Scientist: The site offers small, greasy valines and alanines, flanked by acidic side chains. How does a helical binder cover the nonpolar part while accommodating those charges?

The target, a bacterial integron gene cassette protein, is: MHPPARYTLTEVEWDVMVAAMHTELIEIAKQRRIVTYSELALMLPVYIHPGSYTFTRLLSRVCGDAERAGEGLLCALVVSKATGIPGGGYFTGIAERGCVEDDPIDCWRADVERVFARWEGQ

The starting binder is: SRRRRIRELIRRLRRKIRQMAVVIRDIRTAIDDDGDEDRIEELLDILERLFRQFIRILEELIDVIDDDD

Modelled complex:
């Protein structure tokens, strides 16, 4: 049983959580793994409910920073347990990035492969 | 299984060590930057919480190893 979920972070805790999530997602990328939102939430120093606005903002921040740094779109590796694919916010982002595939899932799979390729052999 | 549980607990211990190491680096950076004492104190509080979590996981691992299931 995990500790009770929190829904907010202090500014210092936020900085720590950004660094921790980034580190974990890069390790996941190197292992060519996919994880659920719940699994990722349990890997972090503070347990923030994975369905919360705070967790969504945290993942978005880490993912945006990583993409701008040439590290790949790390949020592609995080999926819903129920569906096995990312949540709707991810697919809104794909549309904004100009996904040209008939099925947005194919764009997501390409994003995953680009992340795995970025960290291959590292 | 018992072996799987042990491996899981070891993974969690290693993760806590990584998290503590990052916080220690952040403390050193804050000190080097003539840092805000409030920020340093909060980072130390976070480090203490991580250490307590590490100890709890370690104690659980010892219990699993000592269990005769």
């Amino acid at each position: 049983m995990h500790p009770p979920a929190r829904y907010t972070l202090t500014e210092v805790e936020w900085d720590v959580m950004v660094a921790a999530m980034h580190t974990e997602l890069i390790e996941i990328a190197k292992q060519r793994r996919i994880v659920t939102y719940s699994e990722l939430a349990l890997m972090l120093p503070v347990y923030i409910h994975p369905g919360s606005y705070t967790f969504t903002r945290l993942l978005s921040r880490v993912c945006g920073d990583a993409e701008r740094a040439g590290e790949g779109l790390l949020c592609a590796l995080v999926v819903s347990k129920a569906t096995g694919i990312p949540g709707g916010g991810y697919f809104t982002g794909i549309a904004e990035r100009g996904c040209v595939e008939d099925d947005p899932i194919d764009c997501w799979r390409a994003d995953v492969e680009r992340v795995f390729a970025r960290w291959e052999g590292q | 299984s018992r072996r799987r549980r042990i491996r899981e607990l070891i993974r969690r211990l290693r993760r806590k060590i990584r998290q503590m190491a990052v916080v220690i680096r952040d403390i050193r950076t804050a000190i080097d930057d003539d840092g805000d004492e409030d920020r340093i104190e909060e980072l130390l509080d976070i480090l203490e919480r991580l250490f307590r979590q590490f100890i709890r996981i370690l104690e659980e691992l010892i219990d699993v190893i000592d269990d005769d299931d």

Colleague: All structures and binding changes here are computed predictions, with nothing measured. Each round is compared with the template, the best design so far.

Scientist: Round one is V22A+V23T+E42R. The binder's V22 grazes target A19, and V23 rests on target V16. Its E42 hydrogen-bonds to target T10 and lies against T10 and V12, near the like-charged E13.

Colleague: The modelled interaction gets weaker, and the binder cannot be placed reliably. Lost nonpolar surface or the lost hydrogen bond could be responsible.

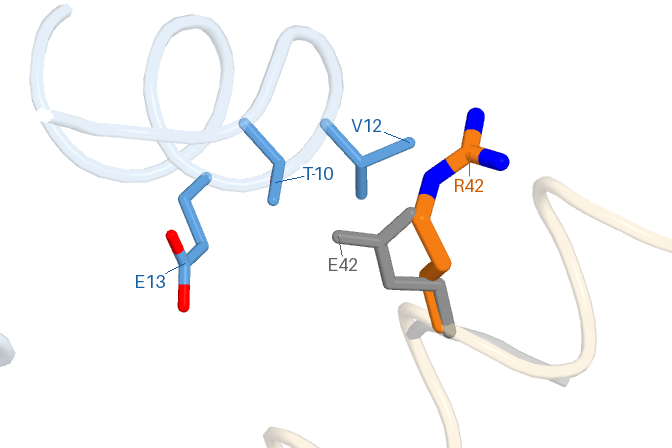
E42R by target T10, V12 and E13, overlaid on the earlier pose, with the old side chain gray, the new one orange and target residues blue. In every panel, a dashed line is a polar contact in that particular model; a bond that most other predictions lack is treated as absent in the text.

Scientist: What about R15A+R18L+V23E? Binder R15 leans on target E24 and M43, R18 forms a salt bridge with E24, and V23 meets target V16.

Colleague: Predicted binding weakens, with no dependable pose. Removing positive charges beside a glutamate and putting an acid against a valine both seem unfavorable.

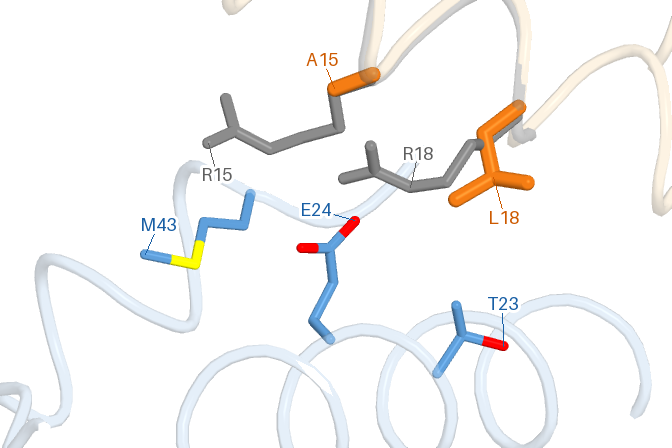
R18L and R15A overlaid on the earlier pose, with target T23, E24 and M43.

Scientist: R18D+E42L replaces the partners of target E24 and T10.

Colleague: It comes out weaker in the model, its position uncertain. Aspartate may repel E24, and leucine's side chain cannot hydrogen-bond to T10.

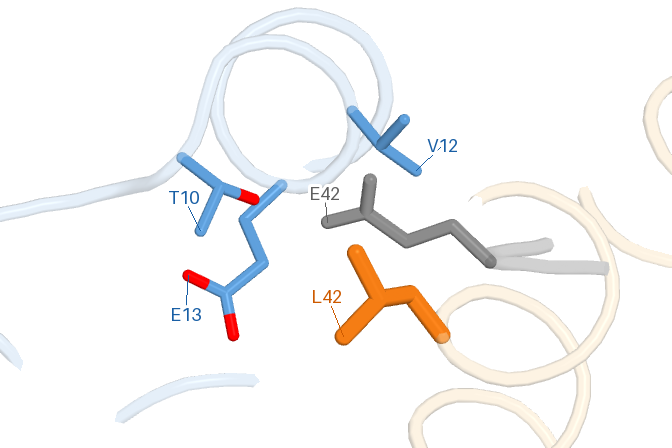
E42L with target T10, V12 and E13.

Scientist: And K16R+L43M? Binder K16 brushes target L44 and P45, while L43 sits on target V12.

Colleague: Conservative as both are, the modelled interaction weakens and the placement is unreliable. The contacts don't explain why.

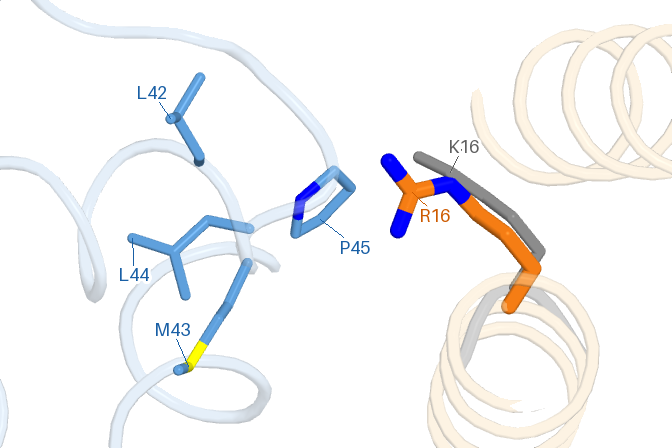
K16R with target L42, M43, L44 and P45.

Scientist: Next is R15Y+R39K. Binder R15 lies along target E24 and M43; R39 touches target V12 and pairs with D15.

Colleague: Computed binding drops, and no clear pose emerges. Tyrosine gives up a charge, and lysine has less reach than arginine; either might matter.

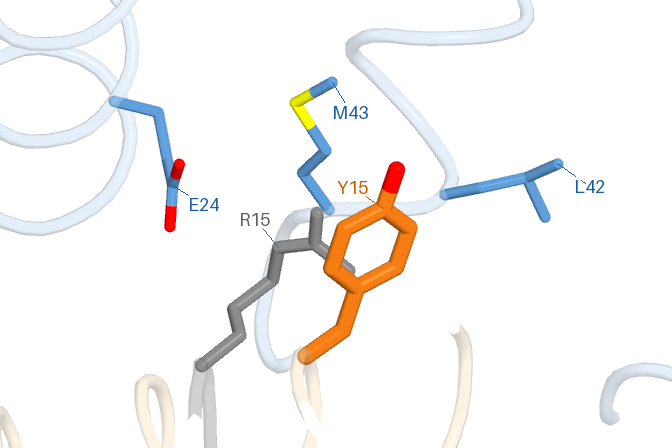
R15Y with target E24, L42 and M43.

Scientist: What does V22I do alone, where valine only skims target A19?

Colleague: The modelled interaction gets stronger. Isoleucine settles against target A19 and A20, although binder I46 loses touch with target V16. The extra carbon probably fills space above those small alanines. This becomes the template.

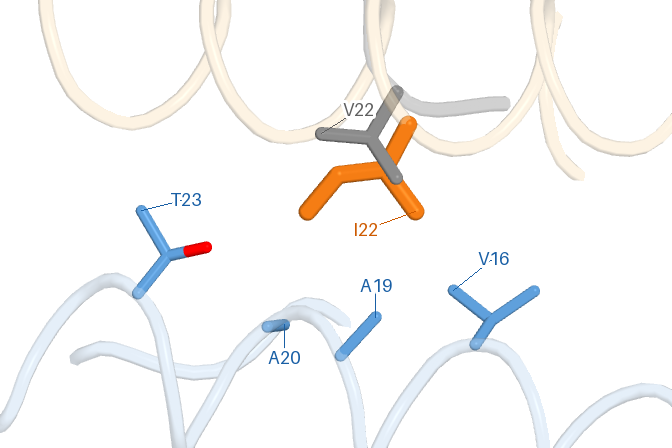
V22I with target V16, A19, A20 and T23.

Scientist: R12Q+D67G changes a first-helix residue and a loop residue, neither in steady contact with the target.

Colleague: Predicted binding strengthens, and both mutations are kept. The new residues make no lasting contact either, so the interface offers no explanation.

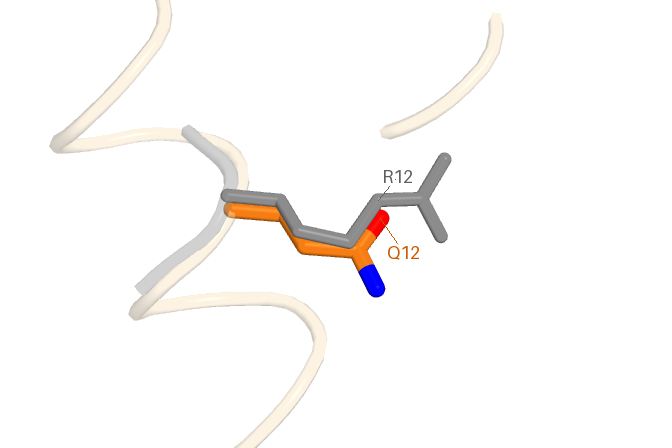
R12Q, with no target residue near enough to draw.

Scientist: Then R18H+L43F. Binder R18 now lies against target T23 and E27 while bridging to E24, and L43 covers target V12.

Colleague: The modelled interaction gets much weaker, without a trustworthy pose. Histidine is shorter and mostly neutral, and phenylalanine may be too bulky.

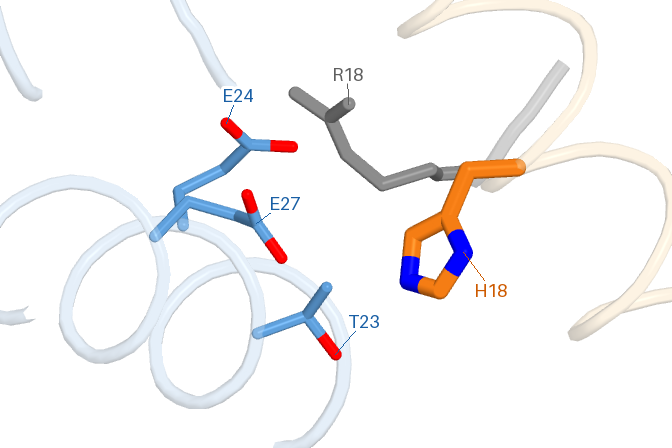
R18H overlaid on the earlier pose, with target T23, E24 and E27.

Scientist: How about R18Y+I22V+R25I? R18 has those same partners, I22 covers target A19 and A20, and R25 just reaches A19.

Colleague: Computed binding falls sharply, and the binder's position is unresolved. The variant removes the salt-bridging arginine and reverses the isoleucine gain, so both are suspects.

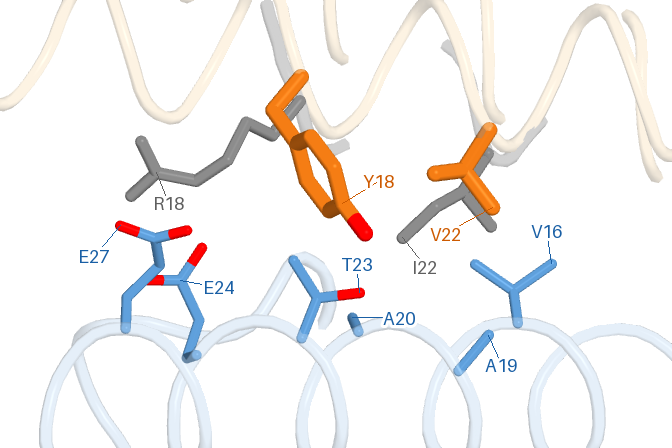
I22V and R18Y overlaid on the earlier pose, with target V16, A19, A20, T23, E24 and E27.

Scientist: E41R flips a charge on the binder's second helix, at a position with no steady target contact.

Colleague: That gives a stronger modelled interaction and joins the template. The arginine also stays clear of the target. Long-range attraction to the acidic site is possible, though no contact shows it.

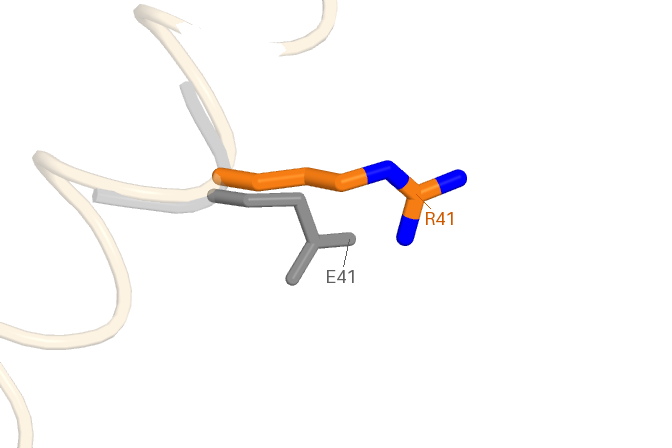
E41R, with no target residue close enough to show.

Scientist: Consider R25Q+R39E+E42Q. Binder R25 grazes target A19, R39 meets target V12 and D15, and E42 hydrogen-bonds to target T10.

Colleague: Predicted binding is far weaker, with no reliable placement. An acid facing D15 would turn attraction into repulsion, though that change isn't isolated.

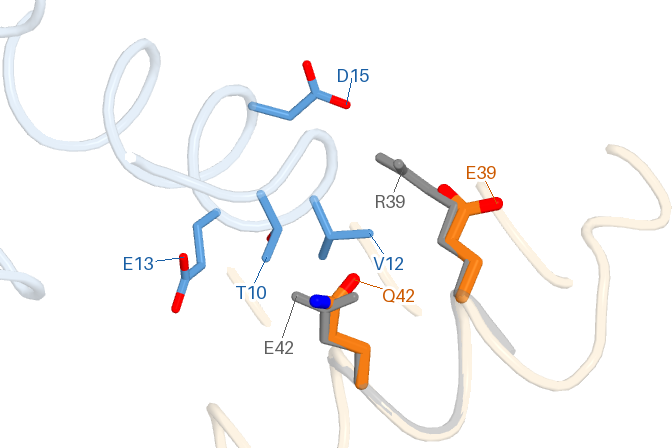
E42Q and R39E overlaid on the earlier pose, with target T10, V12, E13 and D15.

Scientist: And E42A alone? The glutamate bonds to target T10 and touches V12, but sits near E13.

Colleague: The modelled interaction weakens greatly. Alanine retains only target V12, and binder R39 slips off that valine. In this template, the T10 contact apparently outweighs any repulsion from E13.

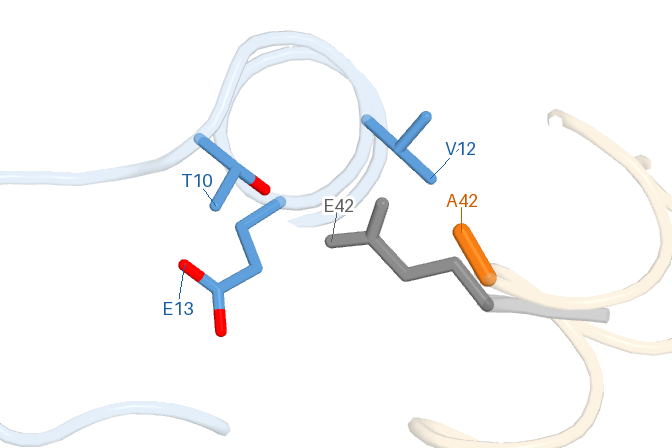
E42A with target T10, V12 and E13.

Scientist: Next, I22F+R39K+R41E. I22 sits over target A19 and A20, R39 engages target V12 and D15, and R41 has no steady partner.

Colleague: There is a large loss in predicted binding, and the pose is uncertain. The ring may crowd the alanines, but the variant also alters D15's partner and undoes the helpful E41R.

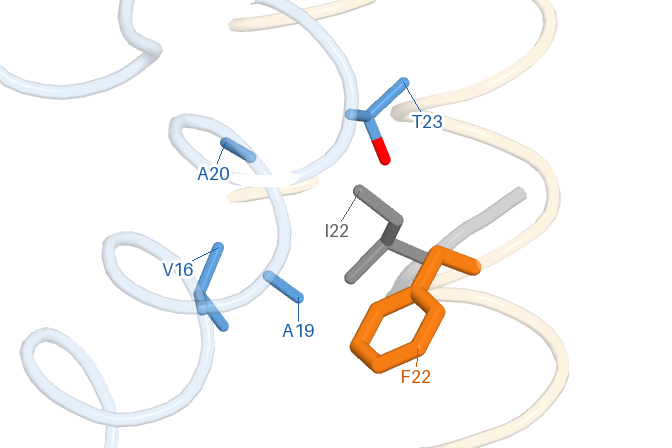
I22F with target V16, A19, A20 and T23.

Scientist: I17V+E42A combines a position lacking steady target contact with the glutamate beside target T10 and V12.

Colleague: Again the modelled interaction is much weaker. V17 stays off the target and A42 touches only V12. E42A alone could account for it.

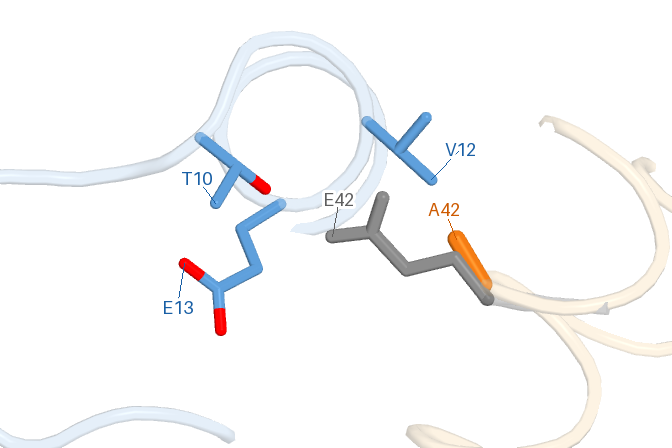
E42A beside target T10, V12 and E13.

Scientist: What about R18L by itself, replacing the arginine that meets target T23, E24 and E27?

Colleague: Computed binding weakens steeply, leaving no credible pose. Here the loss belongs to one position. Leucine offers nonpolar surface but cannot pair with E24, suggesting that arginine's charge and reach matter.

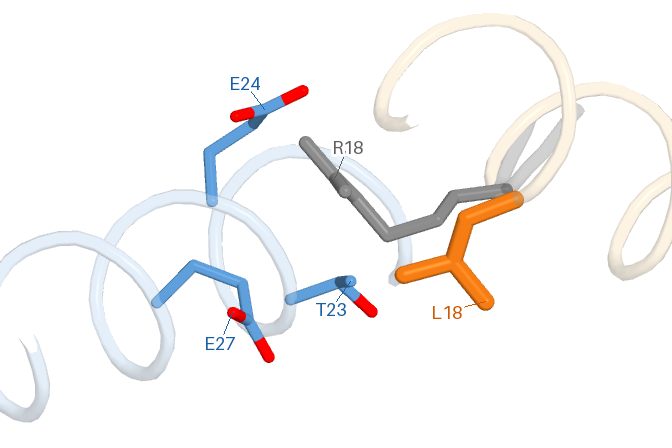
R18L with target T23, E24 and E27.

Scientist: Now E42A+R49M+L50I. E42 bonds to target T10 and touches V12, R49 at this stage only brushes target P45 and V46, and L50 rests on P45.

Colleague: The modelled interaction strengthens, so all three enter the template. M49 lies against target P45 and V46, I50 keeps P45, and A42 keeps V12. Binder I46 gains target V12 and V16, and binder Q53 hydrogen-bonds to P45's backbone, though R39 leaves V12. Since E42A alone hurt, a better nonpolar fit from one or both companions probably compensates.

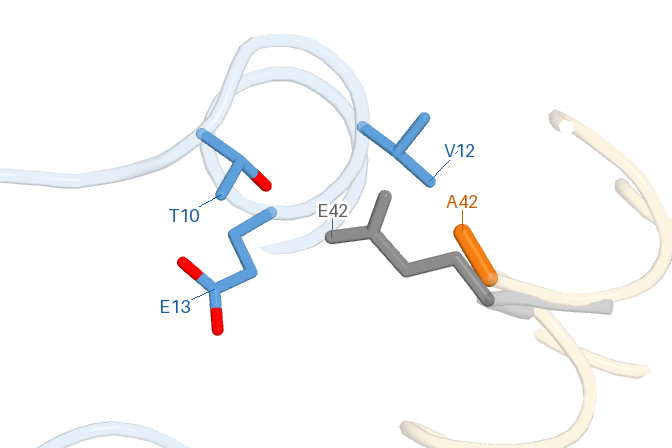
E42A among target T10, V12 and E13.

Scientist: And K16Y+A42V+I46M? Binder K16 skims target M43, L44 and P45, A42 touches target V12, and I46 spans V12, E13 and V16.

Colleague: Predicted binding gets much weaker. Y16 has no steady contact, V42 stays on V12, and M46 loses it while R39 regains it. Also gone are binder R15's salt bridge to target E24, M49's contact with target V46, and Q53's hydrogen bond. The larger or reshaped side chains may shift how the helices sit.

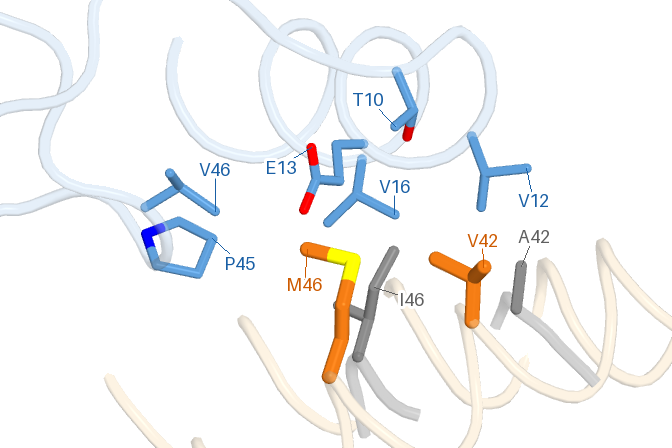
I46M and A42V with target T10, V12, E13, V16, P45 and V46.

Scientist: R11E+D33R changes two first-helix residues, neither steadily touching the target.

Colleague: The modelled interaction gets stronger, and the template takes both. E11 just brushes target Q31, while R33 has no steady partner. That is too little to explain the gain.

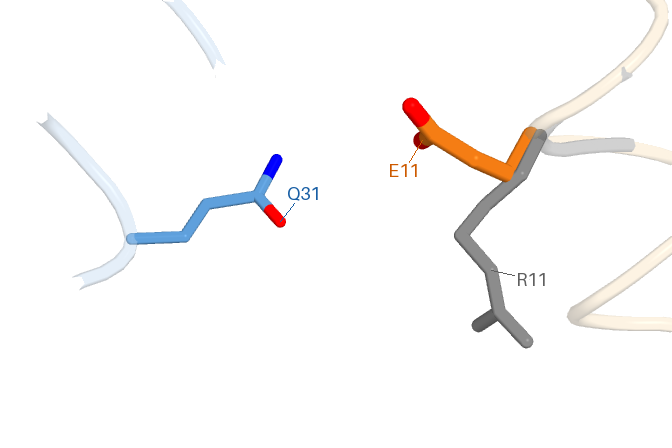
R11E with target Q31.

Scientist: Then R18Q+I22E+L43V. R18 meets target T23, E24 and E27, I22 covers target A19 and A20, and L43 sits on target V12.

Colleague: The model gives a far weaker interaction and no dependable pose. Losing the salt bridge, putting an acid over alanines and shortening the leucine could each contribute.

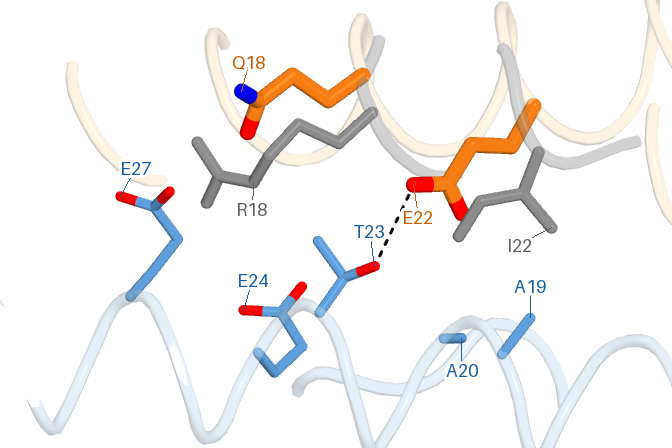
I22E and R18Q with target A19, A20, T23, E24 and E27.

Scientist: Which design comes out best?

Colleague: The one carrying R11E+R12Q+V22I+D33R+E41R+E42A+R49M+L50I+D67G. Its modelled interaction is much stronger than the starting binder's, and its interface is confidently predicted.

Its sequence is: SRRRRIRELIEQLRRKIRQMAIVIRDIRTAIDRDGDEDRIRALLDILEMIFRQFIRILEELIDVIDGDD

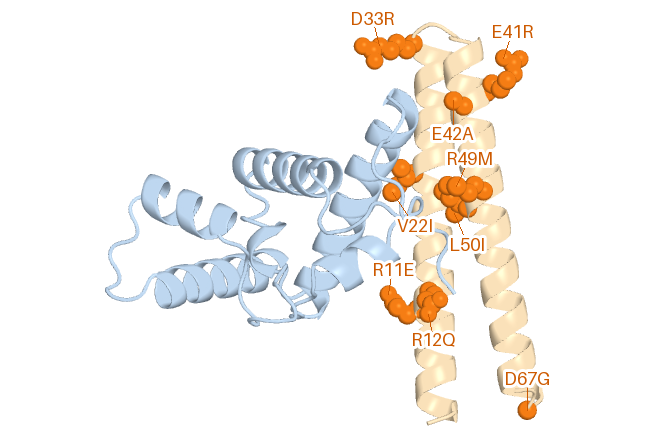
The final complex, with the target pale blue, the binder pale orange and side chains that differ from the start as orange spheres.

Scientist: So what does this target want from a binder?

Colleague: The predictions favor a closely fitted nonpolar center edged by arginines. Binder R18 and R15 pair with target E24, and R39 with target D15. The evidence is clearest for R18, the only one of these changed alone.

In the center, they favor binder I22 over target A19 and A20, V23 on V16, L43 on V12, and I46 across V12, E13 and V16. At the target's loop, binder M49 and I50 cover P45, while Q19 and Q53 hydrogen-bond to the backbones of target M43 and P45, respectively.

They argue against replacing R18, and more tentatively against acids facing the target's acids or nonpolar patch, and aromatic rings at binder positions 22 and 43. Binder position 42 depends on context: keep the glutamate that bonds to target T10, unless alanine comes with the changes at 49 and 50.